Q: The target is the zinc-binding loop region of a homing endonuclease domain-containing protein from Rhodobacterales.

Target sequence: MDVIIASDEVFGLNGGDRQWWQQTHRLHADELAARMKTYLMSARRGTNGCLELGAADRPERLYWRGRRLRVYQLIAWGQARSVPLPKQVVRHLCNNRACINPKHLRIGTQAENLYDQLVAKAKAPDWSHP

Starting design, an 85-residue minibinder: GLEEFAEKFAEALDAGDIEAFEELMEELFEVLLKNAENQEEFEEMLIEVIDQVDEMIGDDDEEKQDMLDEMYRLLYDAYEEAISQ

The two are predicted to dock like this:
Amino acid sequence: MDVIIASDEVFGLNGGDRQWWQQTHRLHADELAARMKTYLMSARRGTNGCLELGAADRPERLYWRGRRLRVYQLIAWGQARSVPLPKQVVRHLCNNRACINPKHLRIGTQAENLYDQLVAKAKAPDWSHP
Amino acid sequence: GLEEFAEKFAEALDAGDIEAFEELMEELFEVLLKNAENQEEFEEMLIEVIDQVDEMIGDDDEEKQDMLDEMYRLLYDAYEEAISQ
Repeated sequence: MDVIIASDEVFGLNGGDRQWWQQTHRLHADELAARMKTYLMSARRGTNGCLELGAADRPERLYWRGRRLRVYQLIAWGQARSVPLPKQVVRHLCNNRACINPKHLRIGTQAENLYDQLVAKAKAPDWSHP
Repeated sequence: GLEEFAEKFAEALDAGDIEAFEELMEELFEVLLKNAENQEEFEEMLIEVIDQVDEMIGDDDEEKQDMLDEMYRLLYDAYEEAISQ
């Protein structure tokens, strides 16, 4: 009971699952690949190459080995074969949160993602001129 | 029942009341520990509560969802430790 009450440590809301992902990649890689394949095969085809599972306001979730994850998080970290760092998030390039297509997912901090967006806008063709 | 827990968790999340949320986790853990016969049953009841809270908050607030993810992890790990002793 008392171990549960360390409130300051309980809700850090960051990459506290580093060991879990390290173990997943090292010891459960085959099951990870099978789960990812199953979700990708079960997804609905959307526009622009999206593969949809769940809904945009309620992305599909899973429970696995004591963790609750969004499927798109499983796909992104599984495909990258990496572990979460603090404050890293998975962002949808397609802006469709139901999408689990790995080509439409990017891992980064919110600051890194914003920087990438600003650079992309700076390089985009200027459509405002006739 | 477990539905009453879900309602209270959803209220705590909407209010941003971290102390209430933590107190509810302690209470839920005690109820689940007493009523679950094994780890599988503990997990099923815990998942039921979390899924009901998720439906009640009904939005894409990432902080609230992160708190549900942490709740599952912490109670699951606590149960695993309790039965491994």

How does the design sit on the target?

A: Every structure and binding effect described here is computed, with nothing measured. The binder's third and fourth helices and the loop between them face an arginine-rich surface. Binder Asp54, Asp60, Glu62, Asp69 and Asp77 form salt bridges there, among them reaching target Arg58, Arg67, Arg68, Arg70 and Arg97. Binder Tyr72 lies against target Tyr63, Gly66, Arg67 and Arg68, while binder Glu26, Phe29 and Leu75 meet Ile4 and Ile5 near the target's N-terminus. This design is the reference until a variant improves on it.

Q: What does changing the binder's glutamate 55 to arginine do?

A: The edit is predicted to be harmless, with no gain either, so the reference stays. Glu55, in the third helix, only grazes target Arg58, and the arginine finds no lasting partner. Binder Leu74 picks up a contact with target Ile4. Tolerating a charge reversal suggests that position 55 lies outside the working interface.

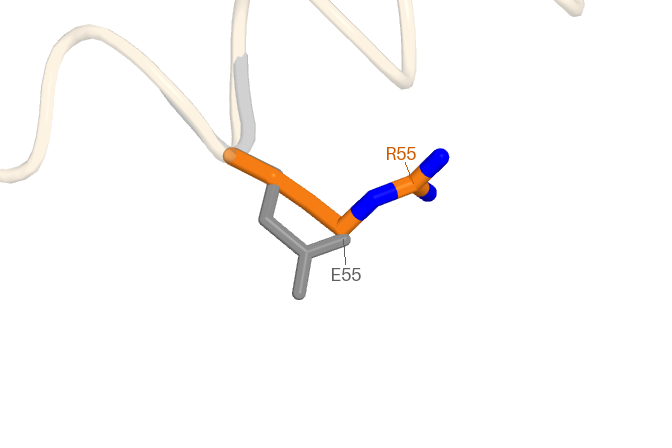
Glutamate 55 to arginine, with the old binder overlaid on the new pose, the old side chain gray and the new orange; target residues, blue in these close-ups, are too distant to appear. Dashes in these pictures mark polar contacts in a single prediction; the text counts only contacts that most of the models share.

Q: And glutamate 55 to glutamine?

A: This too is predicted to be harmless and is not kept. Glutamine has a similar shape without the charge, and the faint touch on target Arg58 fades at no apparent cost.

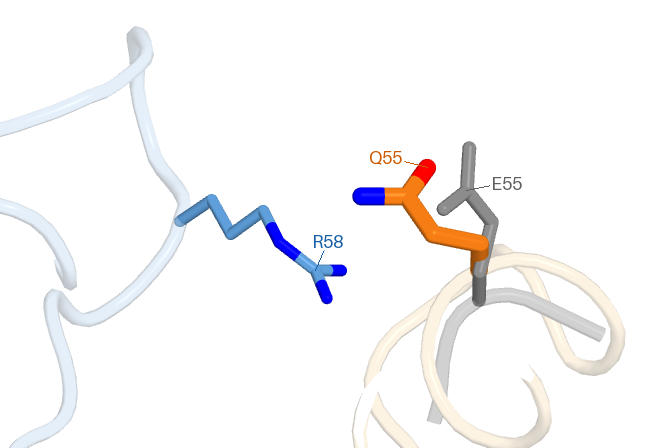
Glutamate 55 to glutamine, shown with target Arg58.

Q: What about aspartate 69 to glutamate, in the fourth helix?

A: The prediction is that it is very harmful. Asp69 packs against target Arg68 and forms salt bridges with both Arg68 and Arg70. Glutamate keeps the packing and the Arg70 bridge, but target Arg68 now pairs with binder Asp51, and binder Asp60 loses target Arg97. New contacts with target Arg61 do not compensate. One extra methylene probably puts the charge too far out to serve both arginines.

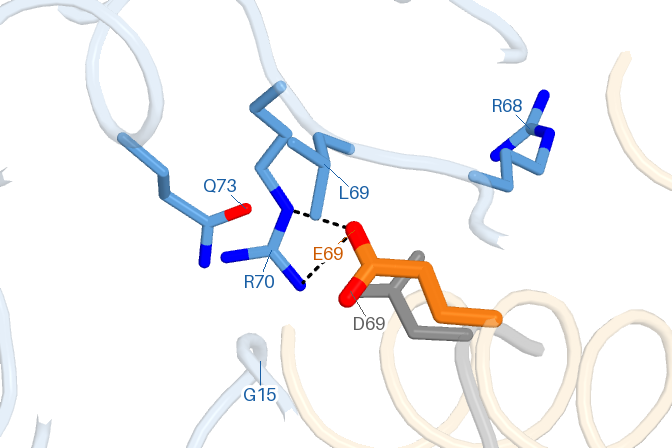
Aspartate 69 to glutamate, with target Arg68 and Arg70 among the residues drawn.

Q: How does glutamate 26 to isoleucine fare?

A: It is predicted to be harmful. Glu26, in the second helix, rests against target Ile5, whereas isoleucine makes no stable contact. A hydrophobic residue might seem a natural partner for Ile5, but this shorter, branched side chain may lack the reach.

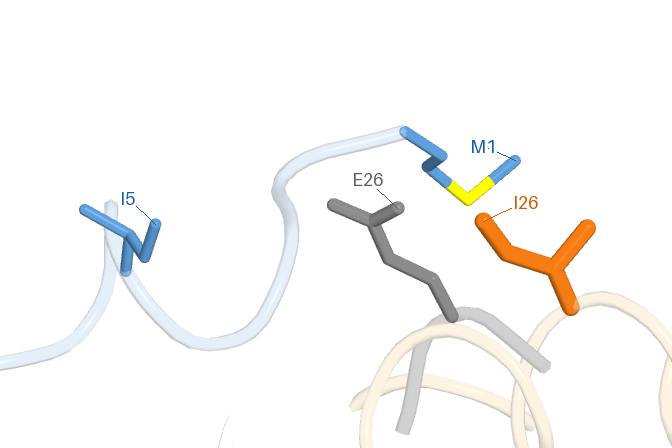
Glutamate 26 to isoleucine, shown with target Met1 and Ile5.

Q: What happens with aspartate 69 to phenylalanine?

A: That edit is predicted to be severely harmful. The bridges to target Arg68 and Arg70 vanish, and the ring settles against target Phe11, Gly12 and Gly16 as the binder shifts. Binder Gln65 and Leu68 also let go of target Arg68. Together with the glutamate result, this suggests the site needs both a negative charge and a short side chain.

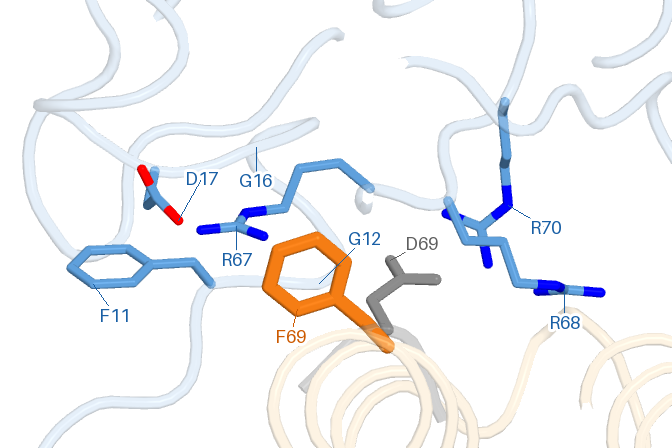
Aspartate 69 to phenylalanine, with target Phe11, Gly12, Gly16, Arg68 and Arg70 among the residues drawn.

Q: The binder's Arg73 sits close to target Arg67. What about arginine 73 to tryptophan?

A: Tryptophan here is predicted to be harmful. Arg73, in the fourth helix, packs against target Arg67 despite their like charges. Tryptophan keeps that packing and removes the repulsion, and binder Asp59 gains contacts with target Arg58 and Arg61. These changes do not explain the setback.

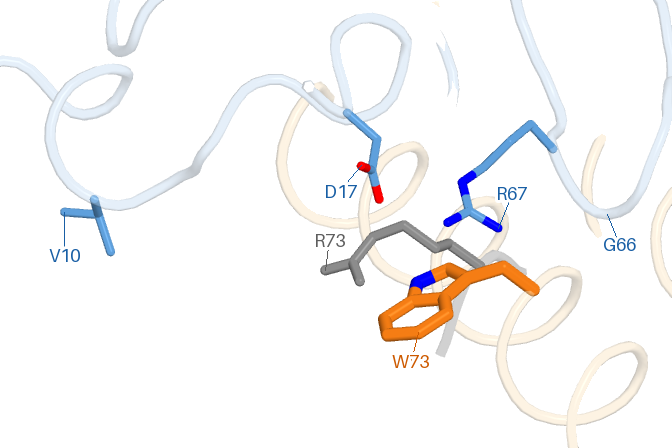
Arginine 73 to tryptophan, shown with target Val10, Asp17, Gly66 and Arg67.

Q: And glutamate 55 to tryptophan?

A: It is predicted to be harmless, and the reference stands. The large ring lies against target Arg58, which glutamate only brushes, and the binder repositions. Binder Asp59 gains target Arg58, Pro59 and Arg61, while binder Asp60 loses its bridge to target Arg97. The gains and losses seem to cancel.

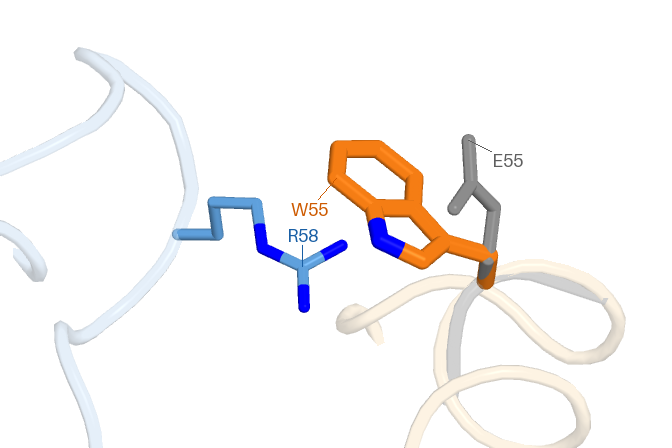
Tryptophan in place of glutamate 55, beside target Arg58.

Q: What comes of leucine 75 to tyrosine?

A: The variant is predicted to be harmful. Leu75, in the fourth helix, touches target Ile4, but tyrosine holds no steady contact. Binder Leu68 also slips off target Arg68, although binder Asp59 gains target Arg58. The bulkier ring may fit poorly at this edge of the interface.

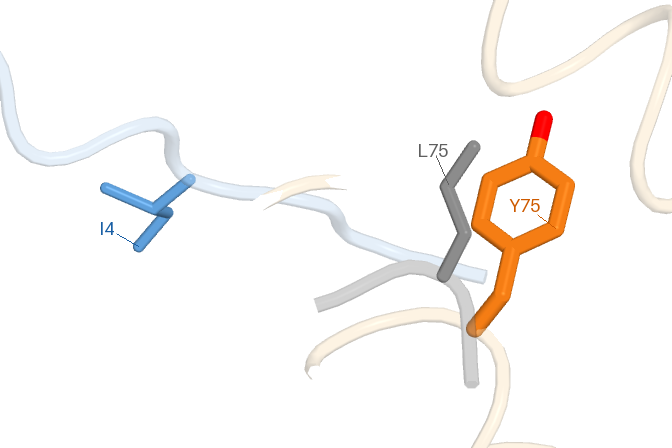
Leucine 75 to tyrosine, shown with target Ile4.

Q: How about glutamate 70 to alanine?

A: Alanine is predicted to be harmless, though it earns no place in the reference. Binder Glu70, in the fourth helix, hardly reaches target Phe11. Alanine nestles against that ring, and binder Leu74 meets target Ile5, but these small nonpolar contacts appear to add little.

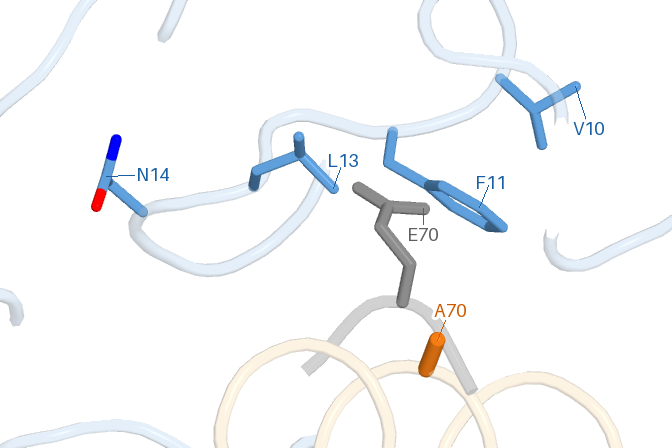
Glutamate 70 to alanine, shown with target Val10, Phe11, Leu13 and Asn14.

Q: What does glutamine 65 to glutamate do?

A: It is predicted to be helpful, and this variant becomes the reference. Gln65, early in the fourth helix, hydrogen-bonds to target Arg61 and Arg68. Glutamate instead forms salt bridges with target Arg61, Arg70 and Arg97, though binder Leu68 loosens from target Arg68. The likely benefit is a negative charge placed among several arginines with almost no change in size.

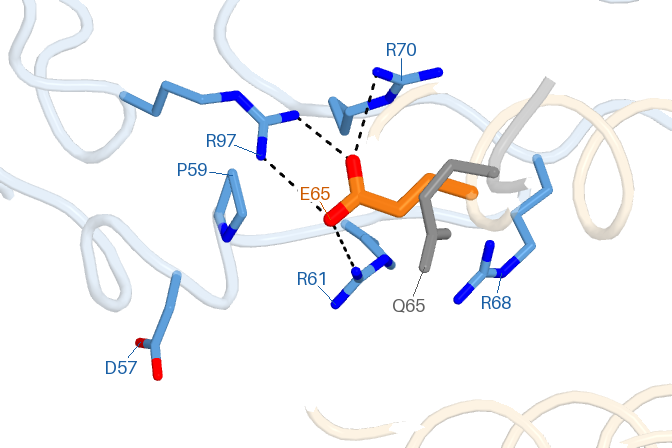
Glutamine 65 to glutamate, with target Arg61, Arg68, Arg70 and Arg97 among the residues drawn.

Q: With Glu65 in place, what about leucine 68 to tryptophan?

A: This is predicted to be very harmful. Binder Leu68, in the fourth helix, only skims target Arg68 in the reference, yet with tryptophan no reliable binding arrangement emerges. There may be too little room for the ring, though there are no dependable new contacts to confirm that.

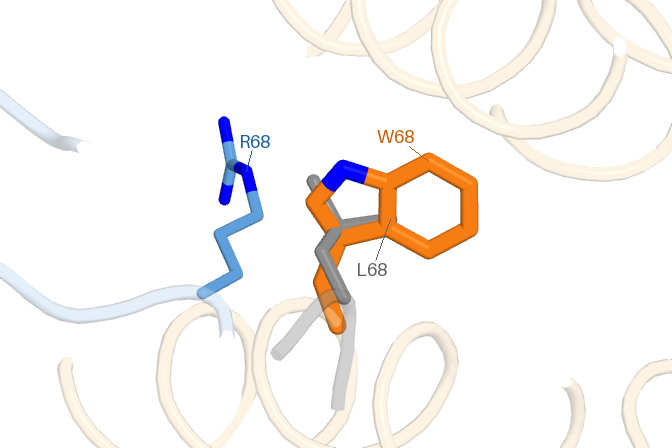
Leucine 68 to tryptophan, shown with target Arg68.

Q: And tyrosine 76 to arginine?

A: Arginine there is predicted to be strongly harmful. Tyr76, further along the same helix, covers target Gly66, and without it the binder cannot be placed with confidence. A flat ring suits the exposed backbone of a glycine, while a positive charge is plausibly unwelcome near target Arg65 and Arg67.

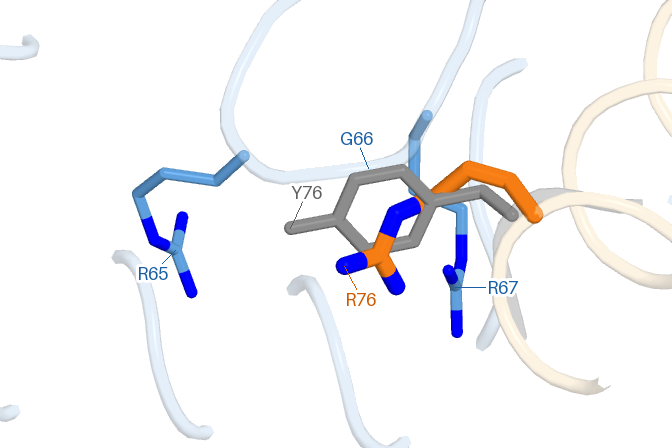
Tyrosine 76 to arginine, shown with target Arg65, Gly66 and Arg67.

Q: What is the effect of glutamate 70 to tyrosine?

A: It is predicted to be highly harmful. Binder Glu70 now just brushes target Gly12, whereas tyrosine presses against target Val10 and Phe11 and the binder moves. Binder Glu65 gains target Arg68 but loses its bridges to Arg70 and Arg97. Since alanine is tolerated, the ring's bulk is a likelier cause than the missing charge.

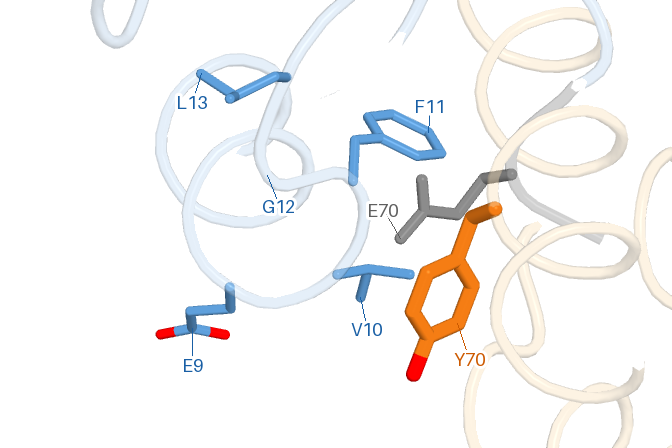
Glutamate 70 to tyrosine, with target Val10, Phe11 and Gly12 among the residues drawn.

Q: What about aspartate 60 to tyrosine, in the loop between the third and fourth helices?

A: The edit is predicted to be helpful, and it joins Glu65 in a new reference. Before the edit, binder Asp60 lies against target Asp57, another acid. Tyrosine packs against target Arg58, Pro59 and Arg97 and hydrogen-bonds to target Arg70. Binder Gly58 adds a backbone hydrogen bond to target Arg58. Binder Glu65 gives up target Arg61 and gains Arg58 and Arg68, while binder Glu62 leaves target Arg97. Aromatic rings pack well against proline and arginine, which probably helps, as may parting the two acids.

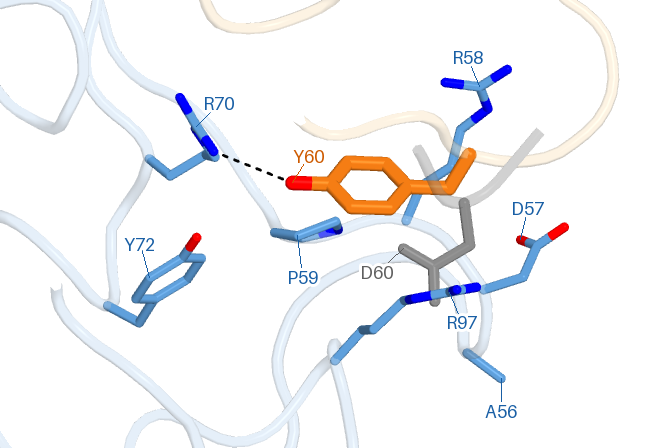
Aspartate 60 to tyrosine, with target Asp57, Arg58, Pro59, Arg70 and Arg97 among the residues drawn.

Q: How does the binder take tyrosine 72 to aspartate?

A: That is predicted to be very harmful. Binder Tyr72, in the fourth helix, spans target Tyr63, Gly66, Arg67 and Arg68, and the aspartate variant has no trustworthy placement. Even beside arginines, a small acid apparently cannot replace that broad packing surface.

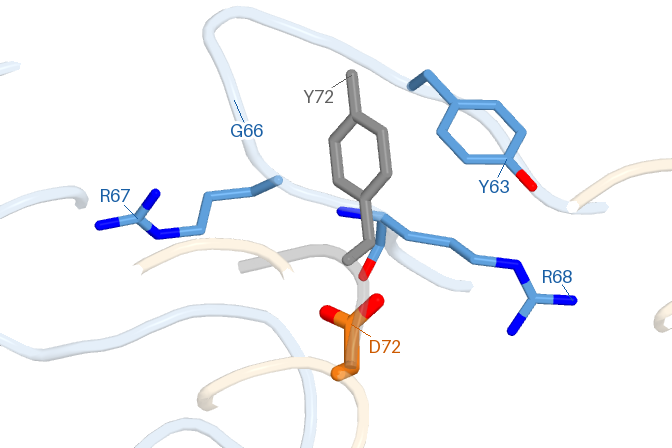
Tyrosine 72 to aspartate, overlaid on the reference pose with target Tyr63, Gly66, Arg67 and Arg68.

Q: And glutamate 70 to valine?

A: Valine is predicted to be harmless and is not carried forward. In this reference binder Glu70 has only a glancing contact with target Ile4, while valine rests on target Phe11, as alanine does. Small nonpolar side chains seem to fit here without adding much.

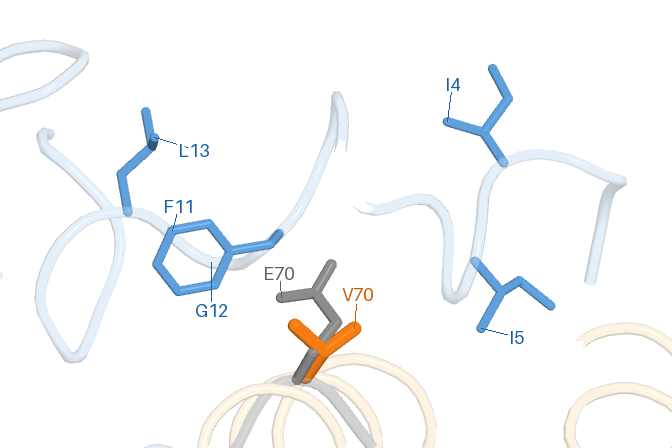
Glutamate 70 to valine, with target Ile4 and Phe11 among the residues drawn.

Q: What follows from isoleucine 47 to valine?

A: The trim is predicted to be harmless, leaving the reference as it is. Both side chains reach from the third helix to target Tyr63, so the extra carbon looks dispensable. Binder Glu65 loses its bridge to target Arg58 without an evident penalty.

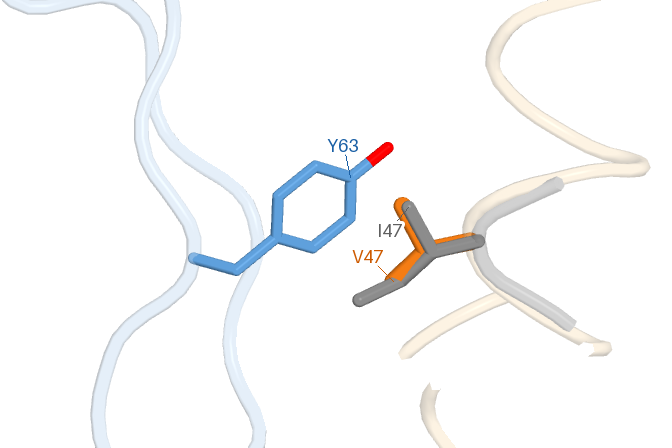
Isoleucine 47 to valine, shown with target Tyr63.

Q: What about leucine 75 to asparagine?

A: It is predicted to be harmless, and the reference again stands. Binder Leu75 now lies against target Met1. Asparagine gives that up, while binder Met67 gains target Phe11. Tyrosine also loses contact here, so its penalty may reflect bulk, although the two edits are made in different references.

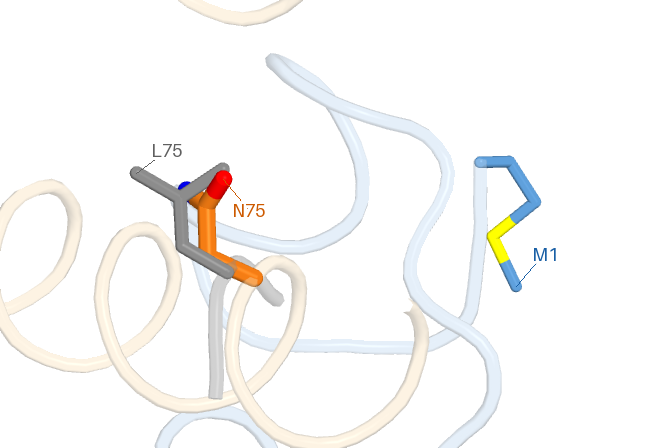
Leucine 75 to asparagine, shown with target Met1.

Q: And glutamate 62 to leucine?

A: This edit is predicted to be harmful and is not kept. Glu62, at the start of the fourth helix, forms a salt bridge with target Arg70. Leucine only grazes target Arg70, Tyr72 and Arg97, and the binder shifts. Binder Glu65 regains target Arg61, which apparently does not make up for the lost charge pair.

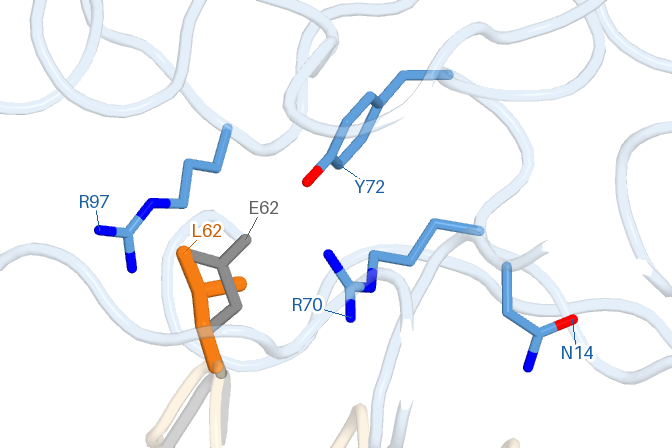
Glutamate 62 to leucine, shown with target Asn14, Arg70, Tyr72 and Arg97.

Q: Which design comes out best overall?

A: The one carrying glutamine 65 to glutamate and aspartate 60 to tyrosine. It is predicted to bind better than the starting design, and its interface is modelled with confidence.

Final sequence: GLEEFAEKFAEALDAGDIEAFEELMEELFEVLLKNAENQEEFEEMLIEVIDQVDEMIGDYDEEKEDMLDEMYRLLYDAYEEAISQ

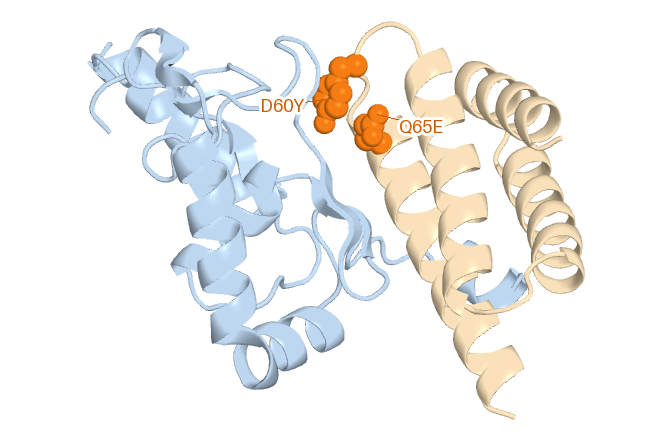
The whole final complex, with the target pale blue, the binder pale orange and the side chains that differ from the start as orange spheres.

Q: What does this target want from a binder?

A: The predictions favor well-placed acids facing its arginines, flanked by aromatic rings. On the binder, that means a short aspartate at 69 for target Arg68 and Arg70, and glutamates at 62 and 65. They favor tyrosine at 60 against target Arg58, Pro59 and Arg97, at 72 across target Tyr63 and Gly66 to Arg68, and at 76 over target Gly66. Binder Asp54 and Asp77 also form salt bridges, though no variant tests them.

Binder position 55 is permissive, 47 accepts valine, 70 accepts small nonpolar residues and 75 accepts asparagine, all without predicted gain. The predictions argue against large rings at 68, 69, 70, 73 and 75, against lengthening Asp69, and against aspartate at 72 or arginine at 76. They also favor keeping glutamate over isoleucine at 26 and over leucine at 62.